Q: The target is a CdiI immunity protein domain-containing protein from Sphingomonadales.

Target sequence: MGMSRKLRKEAEDRWPNLKNFLECYLHQDWPVDDGTLENAVDRAVVETPLSALKSVASEWWQWNSSAGSAPDPRRQINDGLGVNVHFQTPFDARQFMNLVYDKLIVAIRKDEKGWKP

Starting binder: MTLEEVKKEVEEAIEELKKEKVENKPTEGKIKREILRILYKIAPFLNPDDPLFVEVVKPIIEYIAEKYGLDEETRYDLFYFAERTLKKLLRNR

Folding the sequences together gives this model.
């Protein structure tokens, strides 16, 4: 089994809601559909029901404390989570994942103030 | 909710998706997004202990496969994706 397939299977097993959230909205055509990363993530948030957003946020923490803690998480994000974004540096990839979390938490807390994963 | 009521909700969700403009040949991720959006609409109406999720997923995959002319291997892959995703959604409620 190649490394990319191994990373994909791990993400499907451990962080399925996070993977679906990102892969389905940061697909190959997101630049045409949404223009910017922020818009693509905003659409993912808008189209994801509250209970699923909570699962995504909880899995975000699980991912961040494990696979996401690697010195260079780009492969984990691109191949594992199915994110079709070119990250120039590992820092850019971390900033993207932080953007995702920030938008998740804002959206969840609109309906459930003080909610924590 | 009965199976007939769930089928009605699935049909309504599919009808809403039919109104969206399709400008580009879709990638796998975009196809999965369409499936996921339907699953999000129907999941609240399903009993997690109901063993008949296959009957809910089948018309979704048939719609998607016909819409995009998908071959049989791709249909099986998307069916697996939808079934597994729905099961995970119901367990996380």
């Amino acid at each position: 089994m190649g490394m990319s397939r191994k990373l994909r299977k791990e993400a499907e097993d451990r962080w399925p809601n996070l993977k679906n959230f990102l892969e389905c909205y940061l697909h190959q055509d997101w630049p045409v559909d949404d223009g910017t990363l922020e818009n693509a993530v905003d659409r993912a948030v808008v189209e994801t029901p509250l209970s699923a957003l909570k699962s995504v946020a909880s899995e975000w923490w699980q991912w961040n404390s494990s696979a996401g803690s690697a010195p260079d998480p780009r492969r984990q994000i691109n191949d594992g989570l199915g994110v079709n974004v070119h990250f120039q540096t590992p820092f850019d990839a971390r900033q993207f994942m932080n953007l995702v979390y920030d938008k998740l938490i804002v959206a969840i807390r609109k309906d459930e103030k003080g909610w924590k994963p | 909710m009965t199976l007939e009521e769930v089928k009605k909700e699935v049909e309504e969700a599919i009808e809403e998706l039919k109104k969206e403009k399709v400008e580009n040949k879709p990638t796998e991720g975009k196809i999965k997004r369409e499936i996921l959006r339907i699953l999000y609409k129907i999941a609240p109406f399903l009993n997690p202990d109901d063993p008949l999720f296959v009957e809910v997923v089948k018309p979704i995959i048939e719609y998607i496969a016909e819409k995009y002319g998908l071959d049989e291997e791709t249909r099986y892959d998307l069916f697996y994706f939808a079934e597994r995703t729905l099961k995970k959604l119901l367990r996380n409620r």

A: Every structure here, and every gain, loss or tie, is computed rather than measured.

Q: What does editing binder Leu36 to Phe, in helix 2, do?

A: Predicted binding is greatly reduced. Leucine rests against target Cys24, whereas the phenylalanine candidate cannot be placed reliably. The spot may be too tight for a rigid ring.

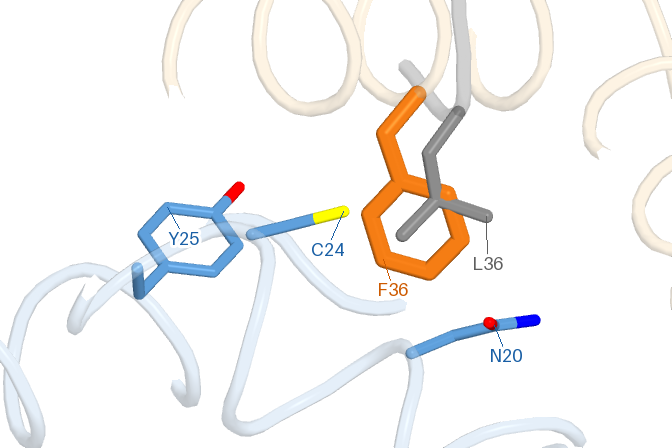
Leu36 to Phe, with the old side chain gray, the new one orange, and target Asn20, Cys24 and Tyr25 blue. Throughout, dashed lines are the polar contacts of just the one model drawn; the text follows the consensus of the predictions, so the two can differ.

Q: What about Lys30 to Arg, Leu36 to Pro and Tyr40 to Val, all in helix 2?

A: The candidate ranks far worse, with an uncertain binding position. Originally, Lys30 meets target His27 and Asp33, Leu36 meets Cys24, and Tyr40 covers Thr48, Pro49 and Ala52. Proline could disrupt the helix, but no edit can be blamed individually.

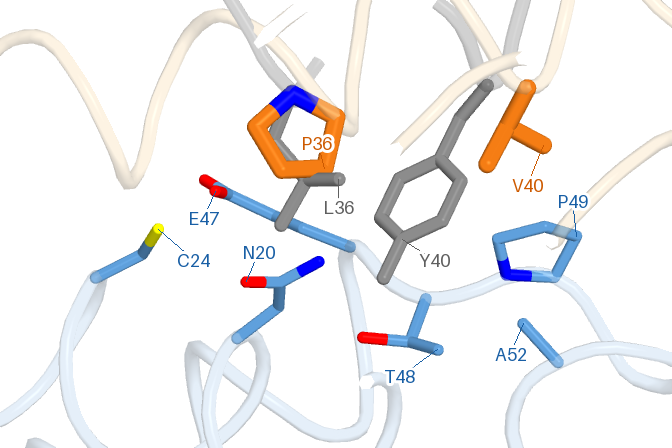
Tyr40 to Val and Leu36 to Pro, overlaid on the earlier pose, near target Cys24, Thr48 and Pro49.

Q: And Glu62 to Asp, in helix 3?

A: Predicted binding is essentially unchanged, so the start remains the running best. Neither residue steadily touches the target. Elsewhere, binder Arg33 loses its salt bridge to target Asp33, and binder Arg84 its hydrogen bond to target Glu12, at no evident cost.

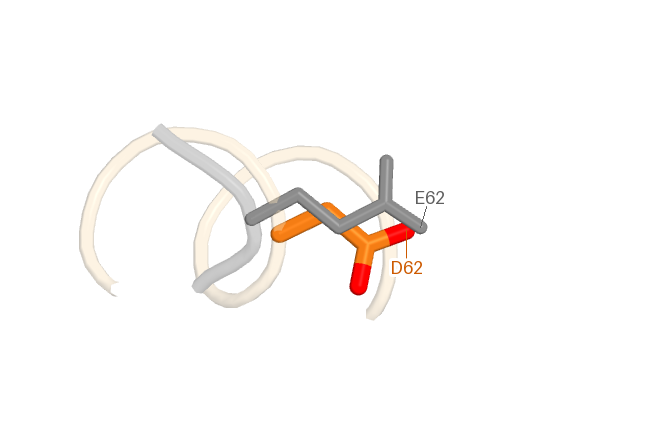
Glu62 to Asp, with no target residue near enough to draw.

Q: How do Lys30 to Gln, Arg84 to Glu and Asn92 to Asp fare together?

A: They rank far worse, and no dependable complex emerges. Lys30 and Arg84 originally form salt bridges with target Asp33 and Asp13, while Asn92 only grazes target Asn17 and Ser55. A more negative binder plausibly suits those acidic partners poorly.

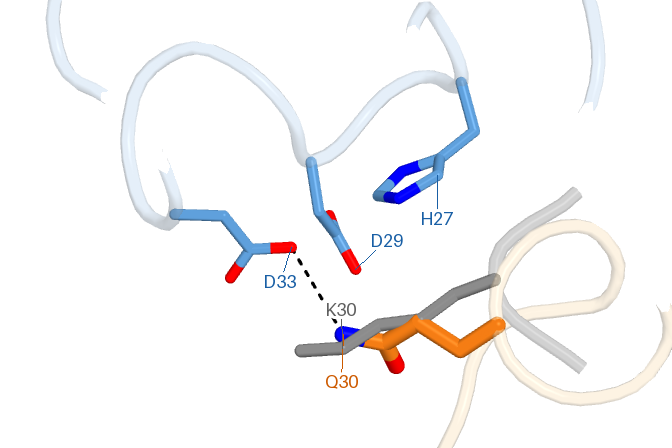
Lys30 to Gln beside target His27, Asp29 and Asp33.

Q: What happens with Tyr40 to Ser?

A: Predicted binding is sharply reduced, and the binder's placement becomes doubtful. Serine keeps a hydroxyl but is probably too small to replace the ring lying across target Thr48, Pro49 and Ala52.

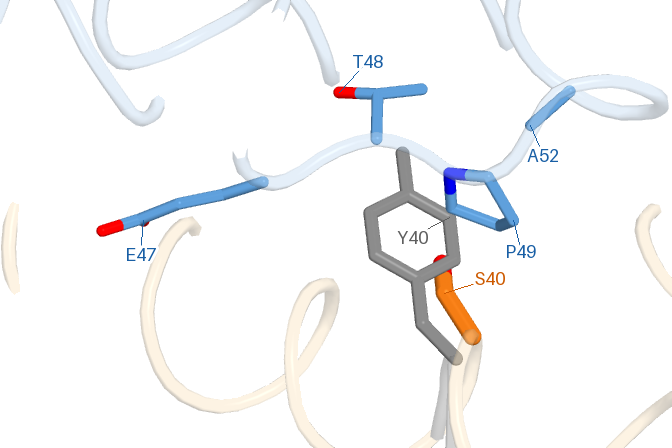
Tyr40 to Ser, overlaid on the earlier pose, near target Thr48, Pro49 and Ala52.

Q: And Arg33 to Tyr, in helix 2?

A: It ranks far worse. Arginine lies against target Cys24 and Tyr25 and pairs with target Asp33, despite the target's positive Arg43 nearby. Tyrosine yields no trustworthy arrangement, suggesting that a flexible, positive side chain fits better.

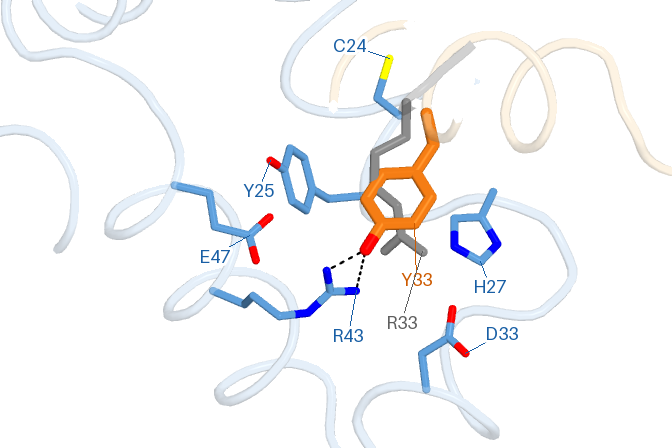
Arg33 to Tyr among target Cys24, Tyr25, Asp33 and Arg43.

Q: What does Tyr40 to Phe do?

A: Predicted binding is reduced, though less than with serine. The ring that covers target Thr48, Pro49 and Ala52 remains, yet the docking is uncertain. The hydroxyl seems to matter, although the contacts do not show why.

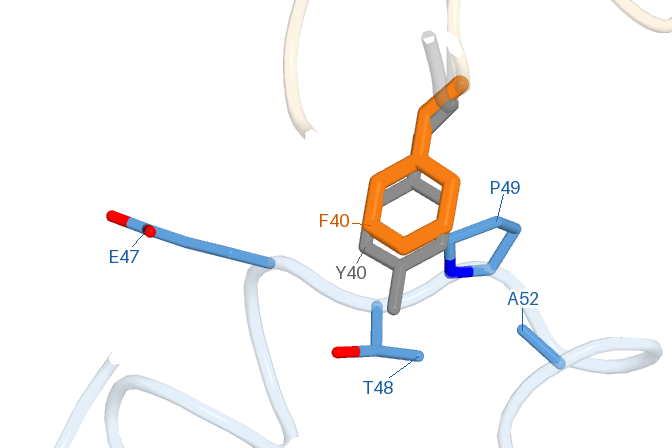
Tyr40 to Phe near target Glu47, Thr48, Pro49 and Ala52.

Q: How about Leu89 to Met, in helix 4?

A: It ranks about level and is not kept. Leucine only brushes target Asn17, and methionine makes no lasting contact, so this position looks peripheral. Binder Arg84 also loses its bonds to target Glu12 and Asp13.

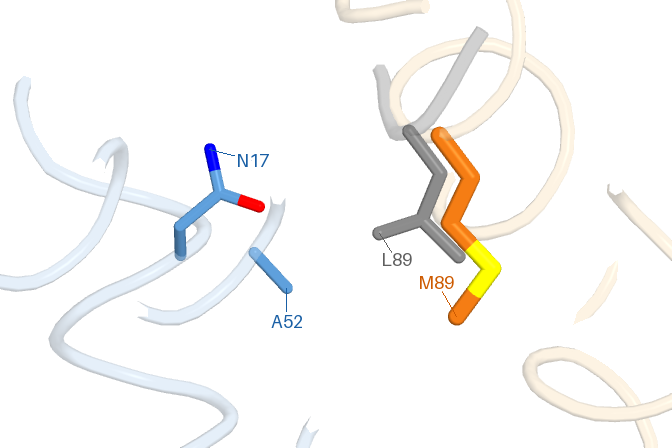
Leu89 to Met with target Asn17 and Ala52.

Q: And its neighbor, Lys88 to Ile?

A: Predicted binding is improved, making this the running best. Both side chains sit against target Pro16. A compact, uncharged hydrocarbon may simply suit proline's nonpolar ring better.

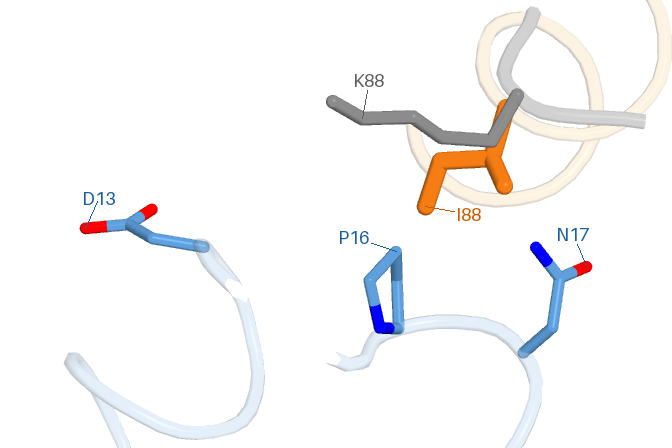
Lys88 to Ile near target Asp13, Pro16 and Asn17.

Q: With Ile88 in place, what does Gly29 to Ile in helix 2 do?

A: That candidate ranks far worse and has no well-defined bound position. Glycine skims target Cys24 and His27, so a branched side chain probably obstructs the helix's close approach.

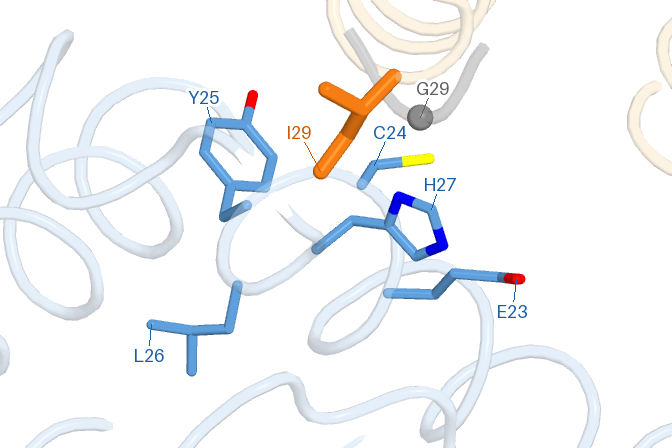
Gly29 to Ile beside target Glu23, Cys24 and His27.

Q: What about Arg84 to Ile, in helix 4?

A: Predicted binding is reduced. Arginine touches target Glu12, hydrogen-bonds to its backbone and pairs with Asp13, while isoleucine holds no steady contact. Binder Leu36 and Thr85 also lose contact with target Asn20. This acidic patch appears to prefer a long, polar partner.

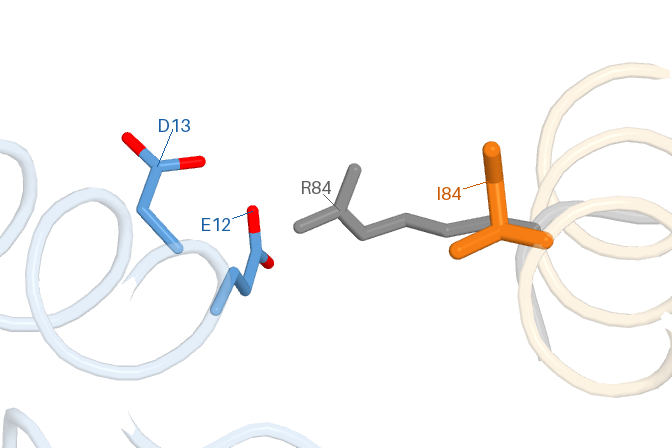
Arg84 to Ile with target Glu12 and Asp13.

Q: And Lys30 to Tyr, Arg33 to Lys and Tyr40 to Phe together?

A: The combination ranks worse. Tyr30 only grazes target His27 and Asp33, giving up lysine's salt bridge. Lys33 keeps arginine's contacts, and Phe40 rests on target Glu47, Thr48 and Pro49, leaving Ala52. The lost bridge may contribute, but Phe40 alone also ranks worse in the starting binder.

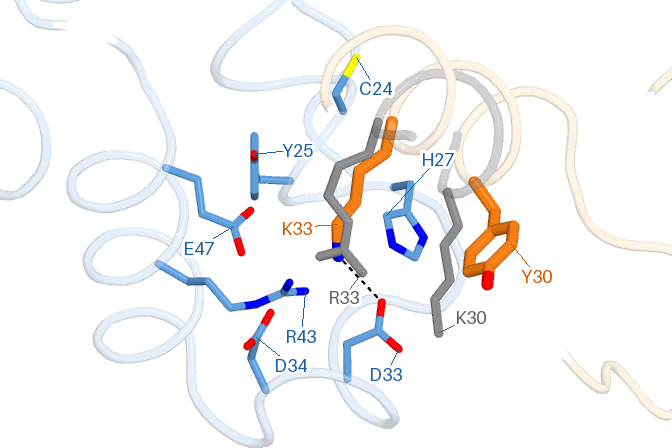
Arg33 to Lys and Lys30 to Tyr near target Cys24, Tyr25, His27 and Asp33.

Q: What comes of Thr27 to Ser, in the loop before helix 2?

A: Predicted binding is greatly improved, and Ser27 joins Ile88 in the running best. Threonine leans on target Gln28, whereas serine hydrogen-bonds to target Asp29 through both backbone and side chain. Binder Lys30 also reaches Asp29, although Arg84 loses its bridge to target Asp13. Dropping a methyl group may let the loop settle closer.

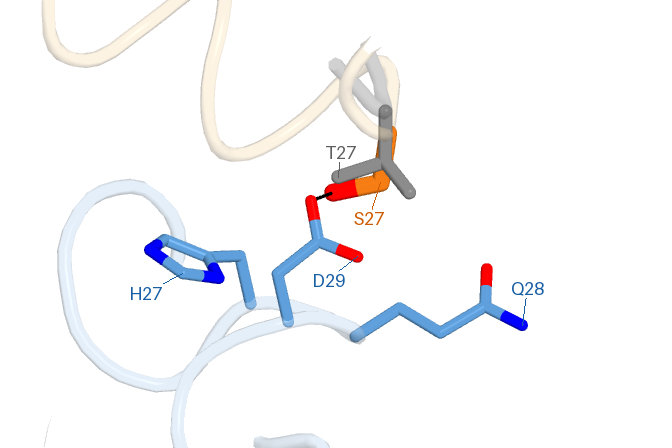
Thr27 to Ser beside target His27, Gln28 and Asp29.

Q: How does Asn92 to Gln, in helix 4, compare?

A: It ranks about the same and is set aside. In the running best, asparagine hydrogen-bonds to target Asn17 and Ser55. The longer glutamine keeps only the Asn17 bond, while binder Phe81 gains contact with target Cys24, perhaps an even trade.

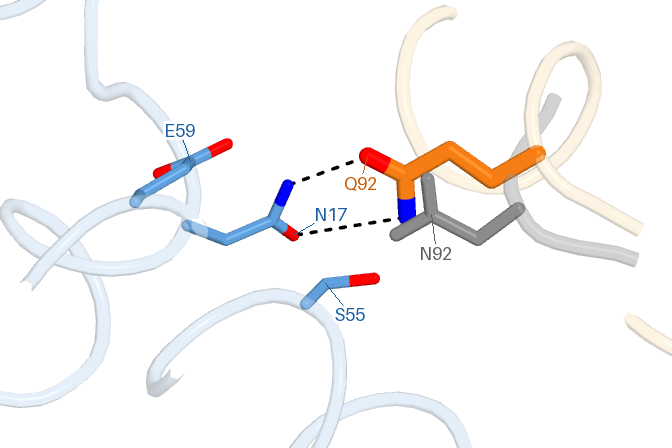
Asn92 to Gln with target Asn17, Ser55 and Glu59.

Q: And Gly29 to Met?

A: There is a large reduction in predicted binding. Methionine presses on target Glu23 and His27, which glycine scarcely reaches, and binder Arg33 and Arg84 gain polar contacts. However, Ser27's backbone bond and Lys30's contact with target Asp29 vanish, as does binder Lys32's salt bridge to target Glu23. As with isoleucine, bulk here seems to disturb the fit.

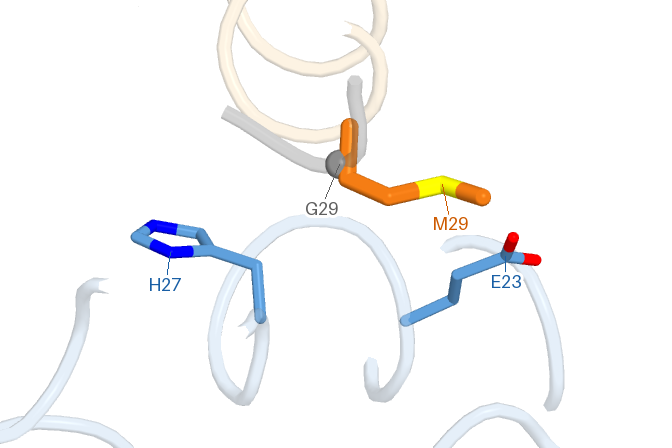
Gly29 to Met beside target Glu23 and His27.

Q: What about Glu20 to Ala, Phe81 to Trp and Asn92 to Gln together?

A: This candidate ranks better, and all three edits enter the running best. Binder position 20, in helix 1, has no steady target contact either way. In helix 4, Trp81 keeps phenylalanine's packing against target Asn20 and adds a hydrogen bond, which its ring NH permits. Gln92 retains the bonds to target Asn17 and Ser55 and also nestles against Ser55. Since Gln92 alone is neutral, Trp81 is a plausible contributor, but its effect is not isolated.

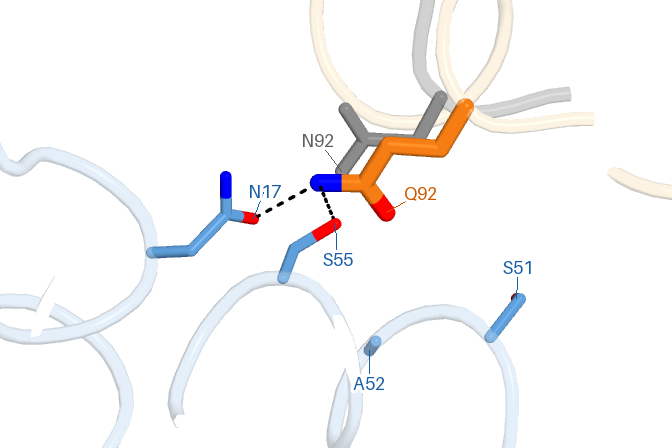
Asn92 to Gln near target Asn17, Ser51, Ala52 and Ser55.

Q: And Ser27 to Thr, Lys30 to Asn and Arg84 to His?

A: Together they leave predicted binding much reduced. Thr27 keeps the side-chain bond to target Asp29 but loses the backbone one. Asn30 bonds to Asp29 instead of engaging target His27 and Asp33. His84 merely brushes target Glu12, with no bridge to Asp13. Any of these losses could contribute.

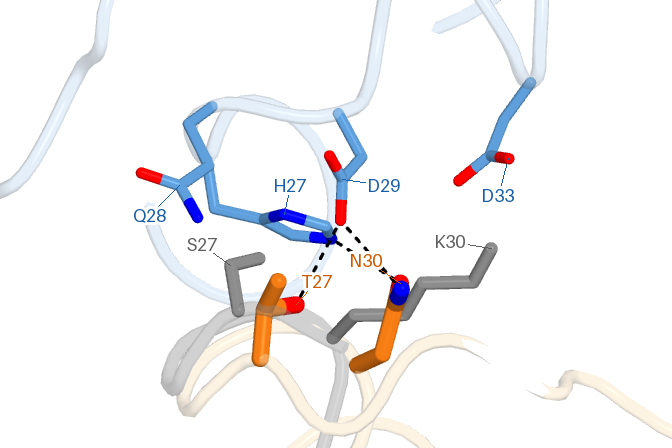
Lys30 to Asn and Ser27 to Thr with target His27, Gln28, Asp29 and Asp33.

Q: Which design ranks best overall?

A: The one carrying Glu20 to Ala, Thr27 to Ser, Phe81 to Trp, Lys88 to Ile and Asn92 to Gln. It ranks far better than the start, and its interface is confidently predicted.

Final binder: MTLEEVKKEVEEAIEELKKAKVENKPSEGKIKREILRILYKIAPFLNPDDPLFVEVVKPIIEYIAEKYGLDEETRYDLFYWAERTLKILLRQR

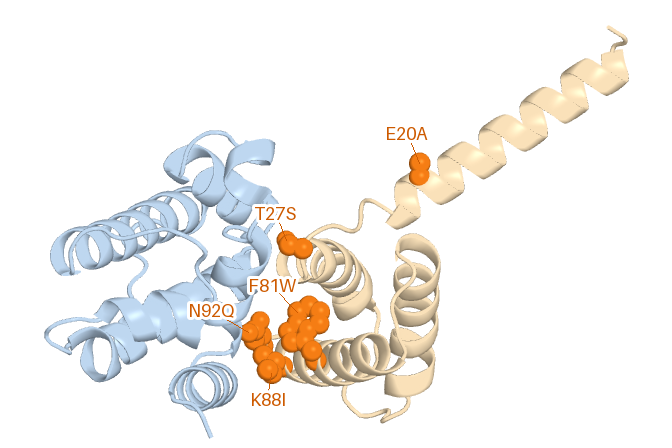
The final complex, with the target pale blue, the binder pale orange and side chains that differ from the start as orange spheres.

Q: What does this target want from a binder?

A: The predictions favor an interface carried by helices 2 and 4, with a loop serine at 27 bonding to target Asp29. In helix 2, they favor glycine at 29, leucine at 36 against target Cys24, and tyrosine at 40 over target Pro49. Long, positive side chains suit the surrounding surface: binder Lys30, Lys32 and Arg37 pair with target Asp33, Glu23 and Glu47, though positions 32 and 37 go untested, and Arg33 lies along target Cys24 and Tyr25.

In helix 4, they favor arginine at 84 by target Glu12 and Asp13, and nonpolar isoleucine at 88 on target Pro16. Trp81 and Thr85 hydrogen-bond to target Asn20, and Gln92 to target Asn17 and Ser55, though their separate benefits are unproven.

The predictions argue against bulk at 29, aromatic rings at 33 or 36, trimming Tyr40, and removing the positive charge at 84 or, less certainly, at 30.